Design review of a minibinder against the DUF4145 domain-containing protein of Mesorhizobium sp. J8

Target sequence, possibly one domain of the protein: MTMRFDSDGRMFSTAIFPAAKIAHEDIPDPARKFLQQAYETLHAPDAAAVMAGSAVDAMLKAHKLVDGSLYSRIDDALKQNLLTDGMAKWAHSVRLGSNRPRHADEKRPHVSADEARQSVEFAEALGNFLFVLTAKIDRGIKAAEEAEKSPAT

Starting binder, 68 residues: MKYTDENLPKKIAKKVDKAYEKYAKQGYEVNAFVGEDEDNYYANILVTDKNGYWYPVEEIEVKKEDAQ

Predicted structure:
Amino acid sequence: MTMRFDSDGRMFSTAIFPAAKIAHEDIPDPARKFLQQAYETLHAPDAAAVMAGSAVDAMLKAHKLVDGSLYSRIDDALKQNLLTDGMAKWAHSVRLGSNRPRHADEKRPHVSADEARQSVEFAEALGNFLFVLTAKIDRGIKAAEEAEKSPAT
Amino acid sequence: MKYTDENLPKKIAKKVDKAYEKYAKQGYEVNAFVGEDEDNYYANILVTDKNGYWYPVEEIEVKKEDAQ
């Protein structure tokens, strides 16, 4: 998938007013690509919810939480204090939205636009928490260590 | 390419592994998303083409009572 911009910086995809967000470079693949595709599919809420669930699953796998399904992976993350209770509850809501059969029956309606947006927001927040914040901290430590070397003193 | 999830029930694990092999032989990069609800395990089999866009290509479902 190639993102294109005209001379005004606008994207040529289906985005009309705000350009789709760009998933942060510090988030590892395939989680980053799932999150990017979730941003790009918010106009199709069921697809965005599946991509957000896929992103969350991949993020937890990148933290070596590889046992069982996404359900048990979230619970393991809570038990290891990688997630707070509130984060785990929100992660389970994202899981439920993404576990829906593709041919949802009348009793299980399609994902709403608001539900999809919430799922993508969680995936972004988790990616920031697990990967982006850590990378910023590491770069800050490295810069501080380099500033402590000879030139300043 | 092998599935990455450990300790899944054998029936869903075997079906996911078979799907991985099928699409990997066709040249796709493959990812499986395994979920569950009260009654079932699911797998969504995703592949990417040369452009890096992910597509769902197969759904697998196994009842939990059958997966034991």
């Amino acid at each position: 998938m190639t993102m294109r911009f005209d001379s005004d910086g606008r994207m040529f995809s289906t985005a009309i007013f705000p350009a789709a967000k760009i998933a942060h470079e510090d988030i590892p693949d395939p989680a980053r690509k799932f999150l990017q595709q979730a941003y790009e599919t918010l106009h199709a809420p069921d697809a965005a919810a599946v991509m957000a669930g896929s992103a969350v699953d991949a993020m937890l796998k990148a933290h070596k939480l590889v046992d069982g399904s996404l359900y048990s992976r979230i619970d393991d993350a809570l038990k290891q204090n990688l997630l707070t209770d509130g984060m785990a509850k929100w992660a389970h809501s994202v899981r439920l939205g993404s576990n829906r059969p593709r041919h949802a029956d009348e009793k299980r309606p399609h994902v709403s636009a608001d539900e999809a947006r919430q799922s993508v927001e969680f995936a972004e927040a988790l990616g920031n928490f697990l990967f982006v914040l850590t990378a910023k901290i590491d770069r800050g430590i490295k810069a501080a260590e380099e500033a402590e070397k000879s030139p300043a003193t | 390419m092998k599935y990455t999830d450990e300790n899944l029930p054998k029936k869903i694990a075997k079906k996911v592994d078979k799907a991985y092999e099928k699409y990997a032989k066709q040249g796709y990069e493959v990812n499986a998303f395994v979920g569950e609800d009260e009654d079932n395990y699911y797998a969504n089999i995703l592949v990417t083409d040369k452009n890096g866009y992910w597509y769902p290509v197969e759904e697998i479902e196994v009842k939990k009572e059958d997966a034991q």

The site spans target helices and neighboring loops. The binder's first strand pairs its backbone with target L70 through V34, while its F33 lies against target G53, S54, D57 and L70. Binder N31, L46 and W54 gather around target F34, and the binder's N-terminal loop runs along target D67, G68 and S69.

All structures and binding changes here are computed rather than measured, reflecting how a structure prediction model rates each variant's interface. Each candidate is made from the baseline, the best design up to that point.

1. With L8S and V34T, predicted affinity falls. In the baseline, binder L8 rests on target G68 and S69, and V34 supplies the backbone pairing. The candidate cannot be placed reliably on the target. Both swaps make a hydrophobic side chain polar, which may loosen this edge of the interface, but their effects cannot be separated.

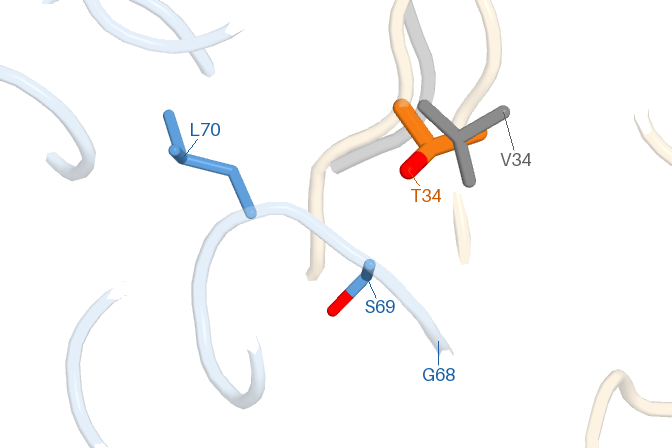
V34T overlaid on the baseline pose near target G68, S69 and L70, with the old side chain gray, the new one orange and target residues blue. Each close-up shows one of several predicted models, with close polar atoms joined by dashes; the text goes by what most predictions agree on, which may be fewer bonds.

2. L46I makes predicted affinity fall sharply. Binder L46, on the second strand, sits against target F34, and with isoleucine no dependable binding pose emerges. The two side chains are equally large, so branching next to the backbone probably fits this spot poorly.

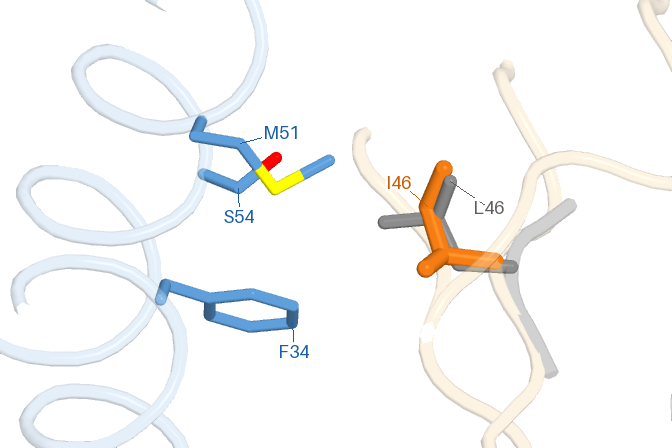
L46I overlaid on the baseline pose, with target F34, M51 and S54.

3. Q26E is next, and predicted affinity rises. This position in the binder's first helix has no lasting target contact before or after. Elsewhere, binder L8 leaves target S69, and binder E36 leaves target Y71 and R95. The contacts do not explain the gain, but Q26E joins the baseline.

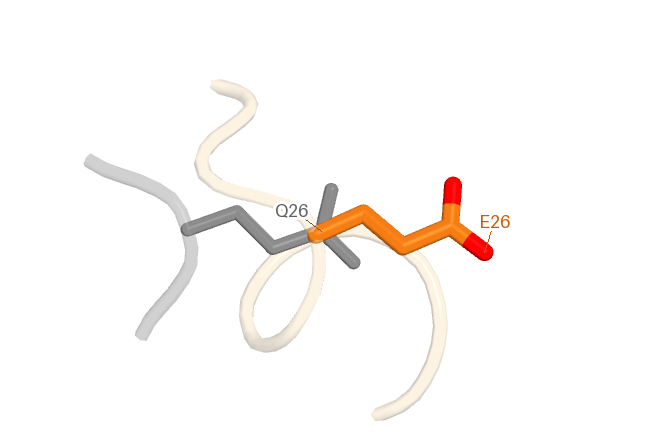
Q26E, with no target residue near enough to draw.

4. G35A, L46A and Y53S together bring a steep fall in predicted affinity. In the baseline, binder G35 grazes target S69, L46 meets target F34 and M51, and Y53 lies on target Q37. The candidate has no trustworthy pose. Shortening two large side chains plausibly removes needed packing, though no swap is isolated.

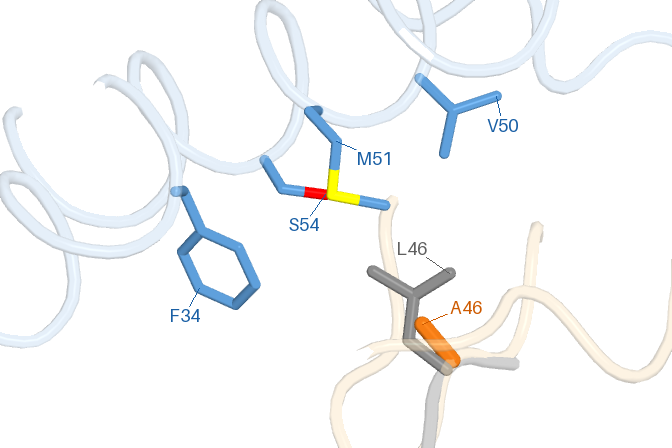
L46A overlaid on the baseline pose, with target F34, V50, M51 and S54.

5. With T4S, E6A and G35F, predicted affinity rises. On the first strand, the new F35 ring reaches target G97 and S98, plausibly covering loop surface that glycine leaves bare. Binder A6 makes a backbone hydrogen bond to target G68 that E6 lacks in the baseline, and binder Y3 gains a hydrogen bond to target K61. Position 4 still has no consistent contact. All three swaps carry forward and share the credit.

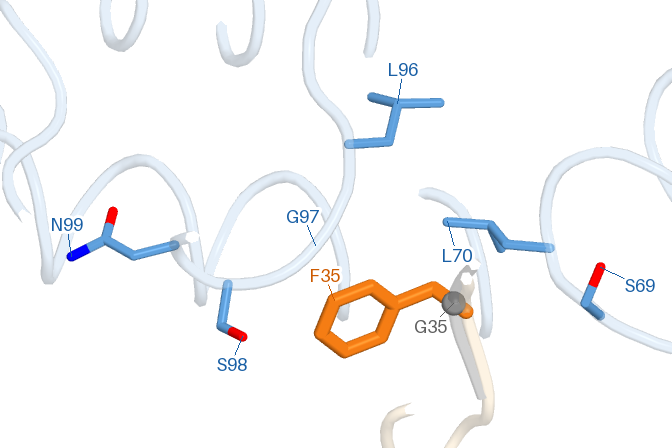
G35F beside target S69, L70 and L96 through N99.

6. After F33I, predicted affinity falls. The binder's isoleucine keeps target S54 and D57 but gives up target G53, L70 and G97. Nearby, binder F35 moves from target G97 to N99, and binder L46 loses target M51. A broad, flat ring seems better suited to the surface those glycines expose.

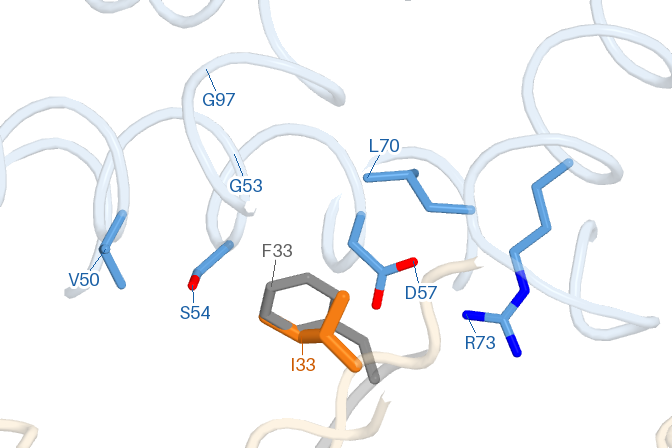
F33I among target G53, S54, D57, L70 and G97.

7. A6E and N31Y leave predicted affinity about level. Binder N31 touches only target F34, whereas Y31 also lies against target P30 and A58 and hydrogen bonds to D57, K61 and the A58 backbone. Binder E6 adds a backbone bond to target V66 but brings its negative charge near target D67. That repulsion, and the lost bond from binder Y3 to target K61, may offset the additions. The baseline stays.

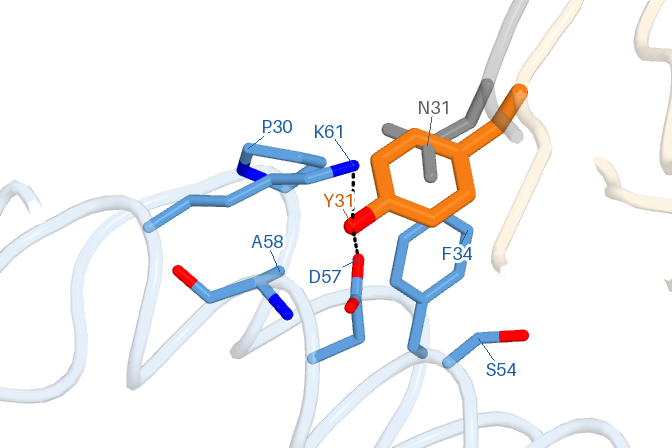
N31Y with target P30, F34, D57, A58 and K61.

8. Combining A6E, N31Y and F33I leaves predicted affinity essentially unchanged. Binder E6 and Y31 make much the same bonds as in candidate 7, and I33 now retains target L70. Binder D5 gains a salt bridge to target R73, and N7 a hydrogen bond to target D67. The other two swaps appear to compensate for isoleucine, but none is kept.

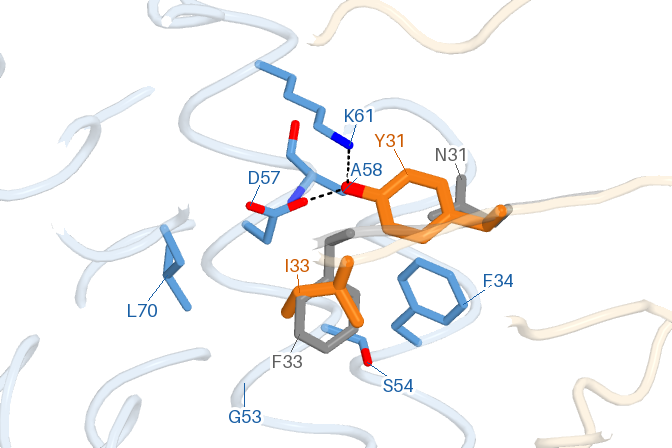
N31Y and F33I with target F34, S54, D57, K61 and L70.

9. With N31P and E36R, predicted affinity falls a long way. The baseline uses these first-strand positions to touch target F34 and hydrogen bond to target S69, and the candidate has no convincing placement. Proline removes a backbone hydrogen bond donor and may distort the strand, while arginine reverses a charge. Either could be responsible.

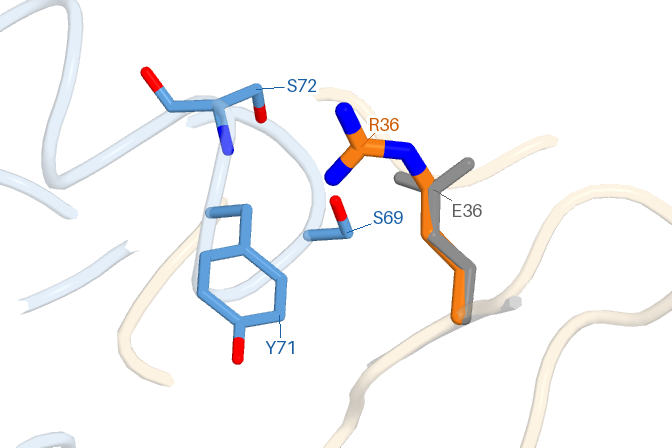
E36R overlaid on the baseline pose, with target S69, Y71 and S72.

10. V34I causes predicted affinity to fall. The backbone bond to target L70 survives, and binder N7 even gains a backbone hydrogen bond to target D67. These contacts leave the cost of the extra methyl group unexplained.

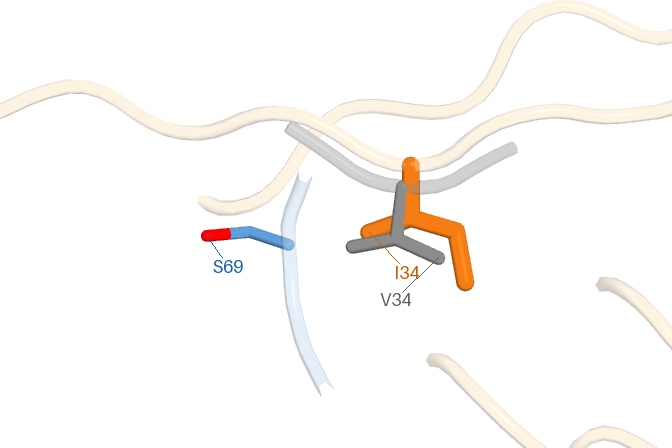
V34I next to target S69.

11. Y3D and N31G send predicted affinity sharply down. In the baseline, binder Y3 hydrogen bonds to target K61 and N31 leans on target F34; the candidate's pose is too uncertain to read. Aspartate has less reach than tyrosine, and glycine may make the strand too flexible, but neither is tested alone.

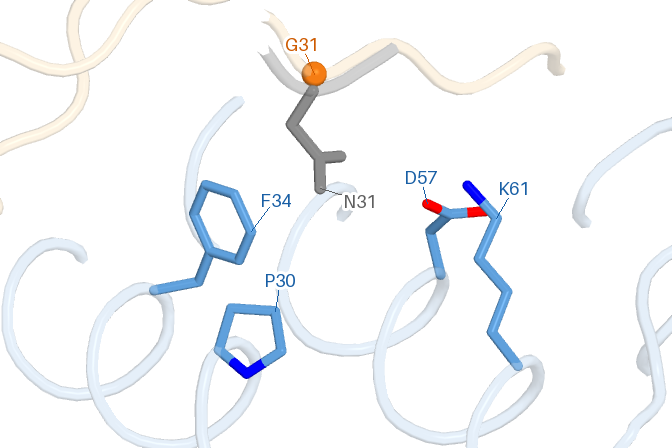
N31G with target P30, F34, D57 and K61.

12. With E36D and T48E, predicted affinity rises. On the binder's second strand, T48 has no regular partner, while E48 forms a salt bridge with target K33. The shorter D36 keeps its hydrogen bond to target S69 but no longer packs against it. The new charge pair is a plausible source of the gain, though the swaps are only tested together. Both enter the baseline.

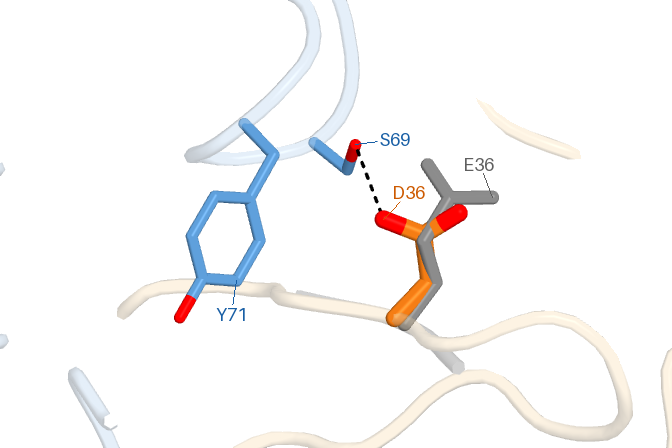
E36D beside target S69 and Y71.

13. E59W produces a large fall in predicted affinity. Binder E59, on the third strand, hydrogen bonds to target N99, and the tryptophan candidate finds no reliable pose. A bulky ring probably cannot replace the carboxylate beside this polar loop.

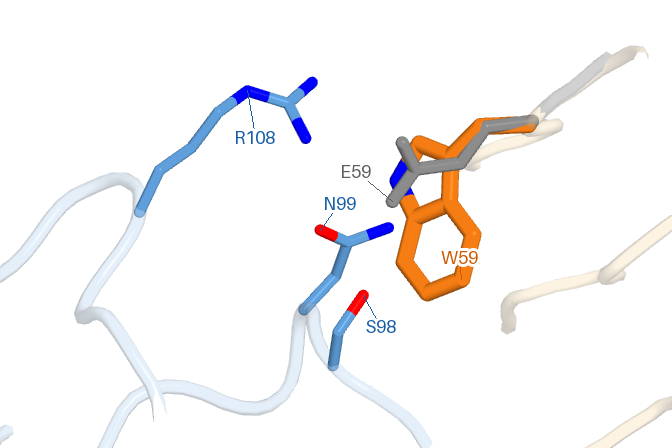
E59W overlaid on the baseline pose, with target S98, N99 and R108.

14. With L8V, F33M and E59D, predicted affinity falls steeply. Binder V8 still meets target G68, but M33 loses target L70, and D59 gives up the bond to target N99 and only brushes target R102. The binder shifts, separating its F35 from target G97 and its N44 from target V50. The result fits a need for a ring at 33 and reach at 59, without isolating either.

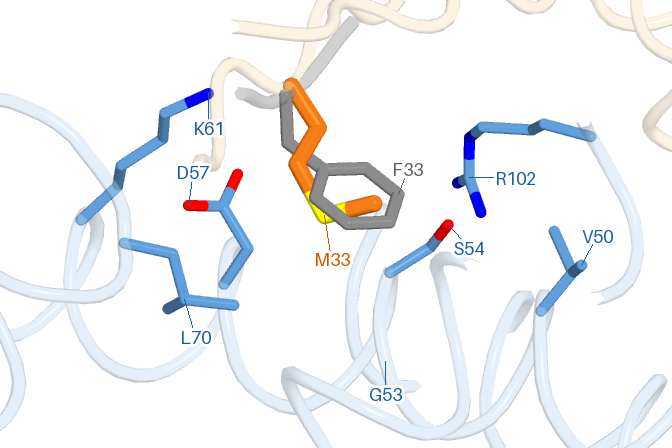
F33M among target G53, S54, D57 and L70.

15. When N31Y is made alone, predicted affinity falls. The tyrosine again reaches target P30, F34 and A58 and hydrogen bonds to target D57 and K61. However, binder F35 trades target G97 for N99, and binder N44 loses target V50. Accommodating the ring may cost more across the sheet than it earns locally.

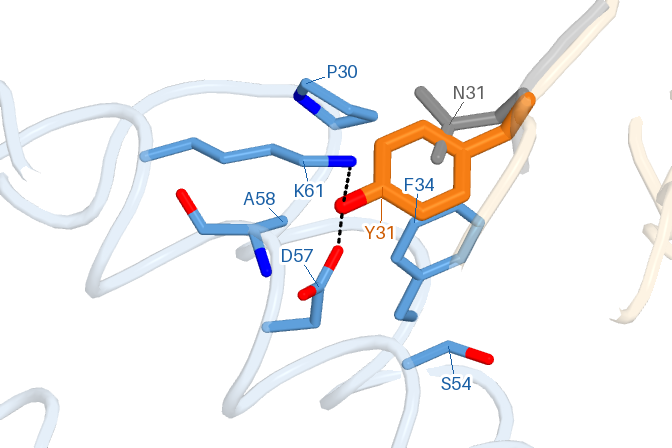
N31Y near target P30, F34, D57, A58 and K61.

16. A6E and N31Y are paired on the current baseline, and predicted affinity falls. Binder Y31 makes its familiar contacts, but position 6 loses its backbone bond to target G68, and binder N44 again leaves target V50. The same pair is neutral in candidate 7, before E36D and T48E, so its effect appears to depend on the surrounding sequence.

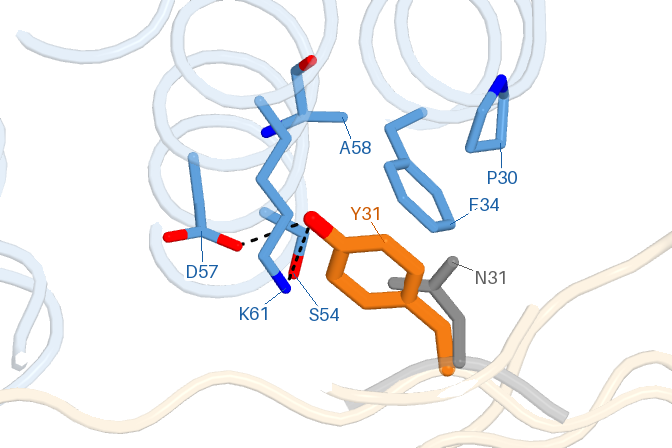
N31Y alongside target P30, F34, S54, D57, A58 and K61.

The best design is candidate 12, with predicted affinity far above the start and a confidently modelled interface. It carries T4S, E6A, Q26E, G35F, E36D and T48E.

Final binder: MKYSDANLPKKIAKKVDKAYEKYAKEGYEVNAFVFDDEDNYYANILVEDKNGYWYPVEEIEVKKEDAQ

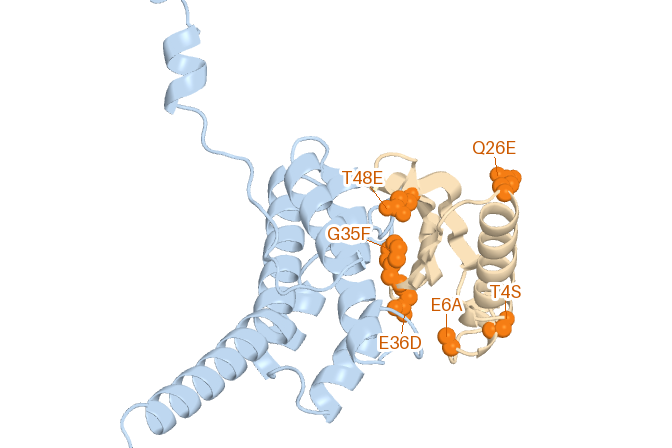
The whole final complex, with the target pale blue, the binder pale orange and side chains that differ from the start as orange spheres.

The predictions favor a binder strand paired with target L70 through V34 and flanked by aromatic rings: F33 over target G53, S54, D57 and L70, and F35 against target Y71 and G97. They favor leucine at binder position 46, against target V50 and M51, with binder N31 and W54 on target F34 and Y53 on target Q37. Around this core, the best design places acids at 36, 48 and 59 to meet target S69, K33 and N99, and tyrosine at 3 to meet target K61. Support for binder F35, D36 and E48 comes only from combined swaps.

The predictions disfavor isoleucine as a lone swap at binder positions 33, 34 or 46, and tryptophan at 59. Combinations that shorten L46 and Y53, or put proline or glycine at 31, also fare badly. Tyrosine at 31 adds contacts every time yet never lifts predicted affinity above the baseline, so new contacts need weighing against those they displace.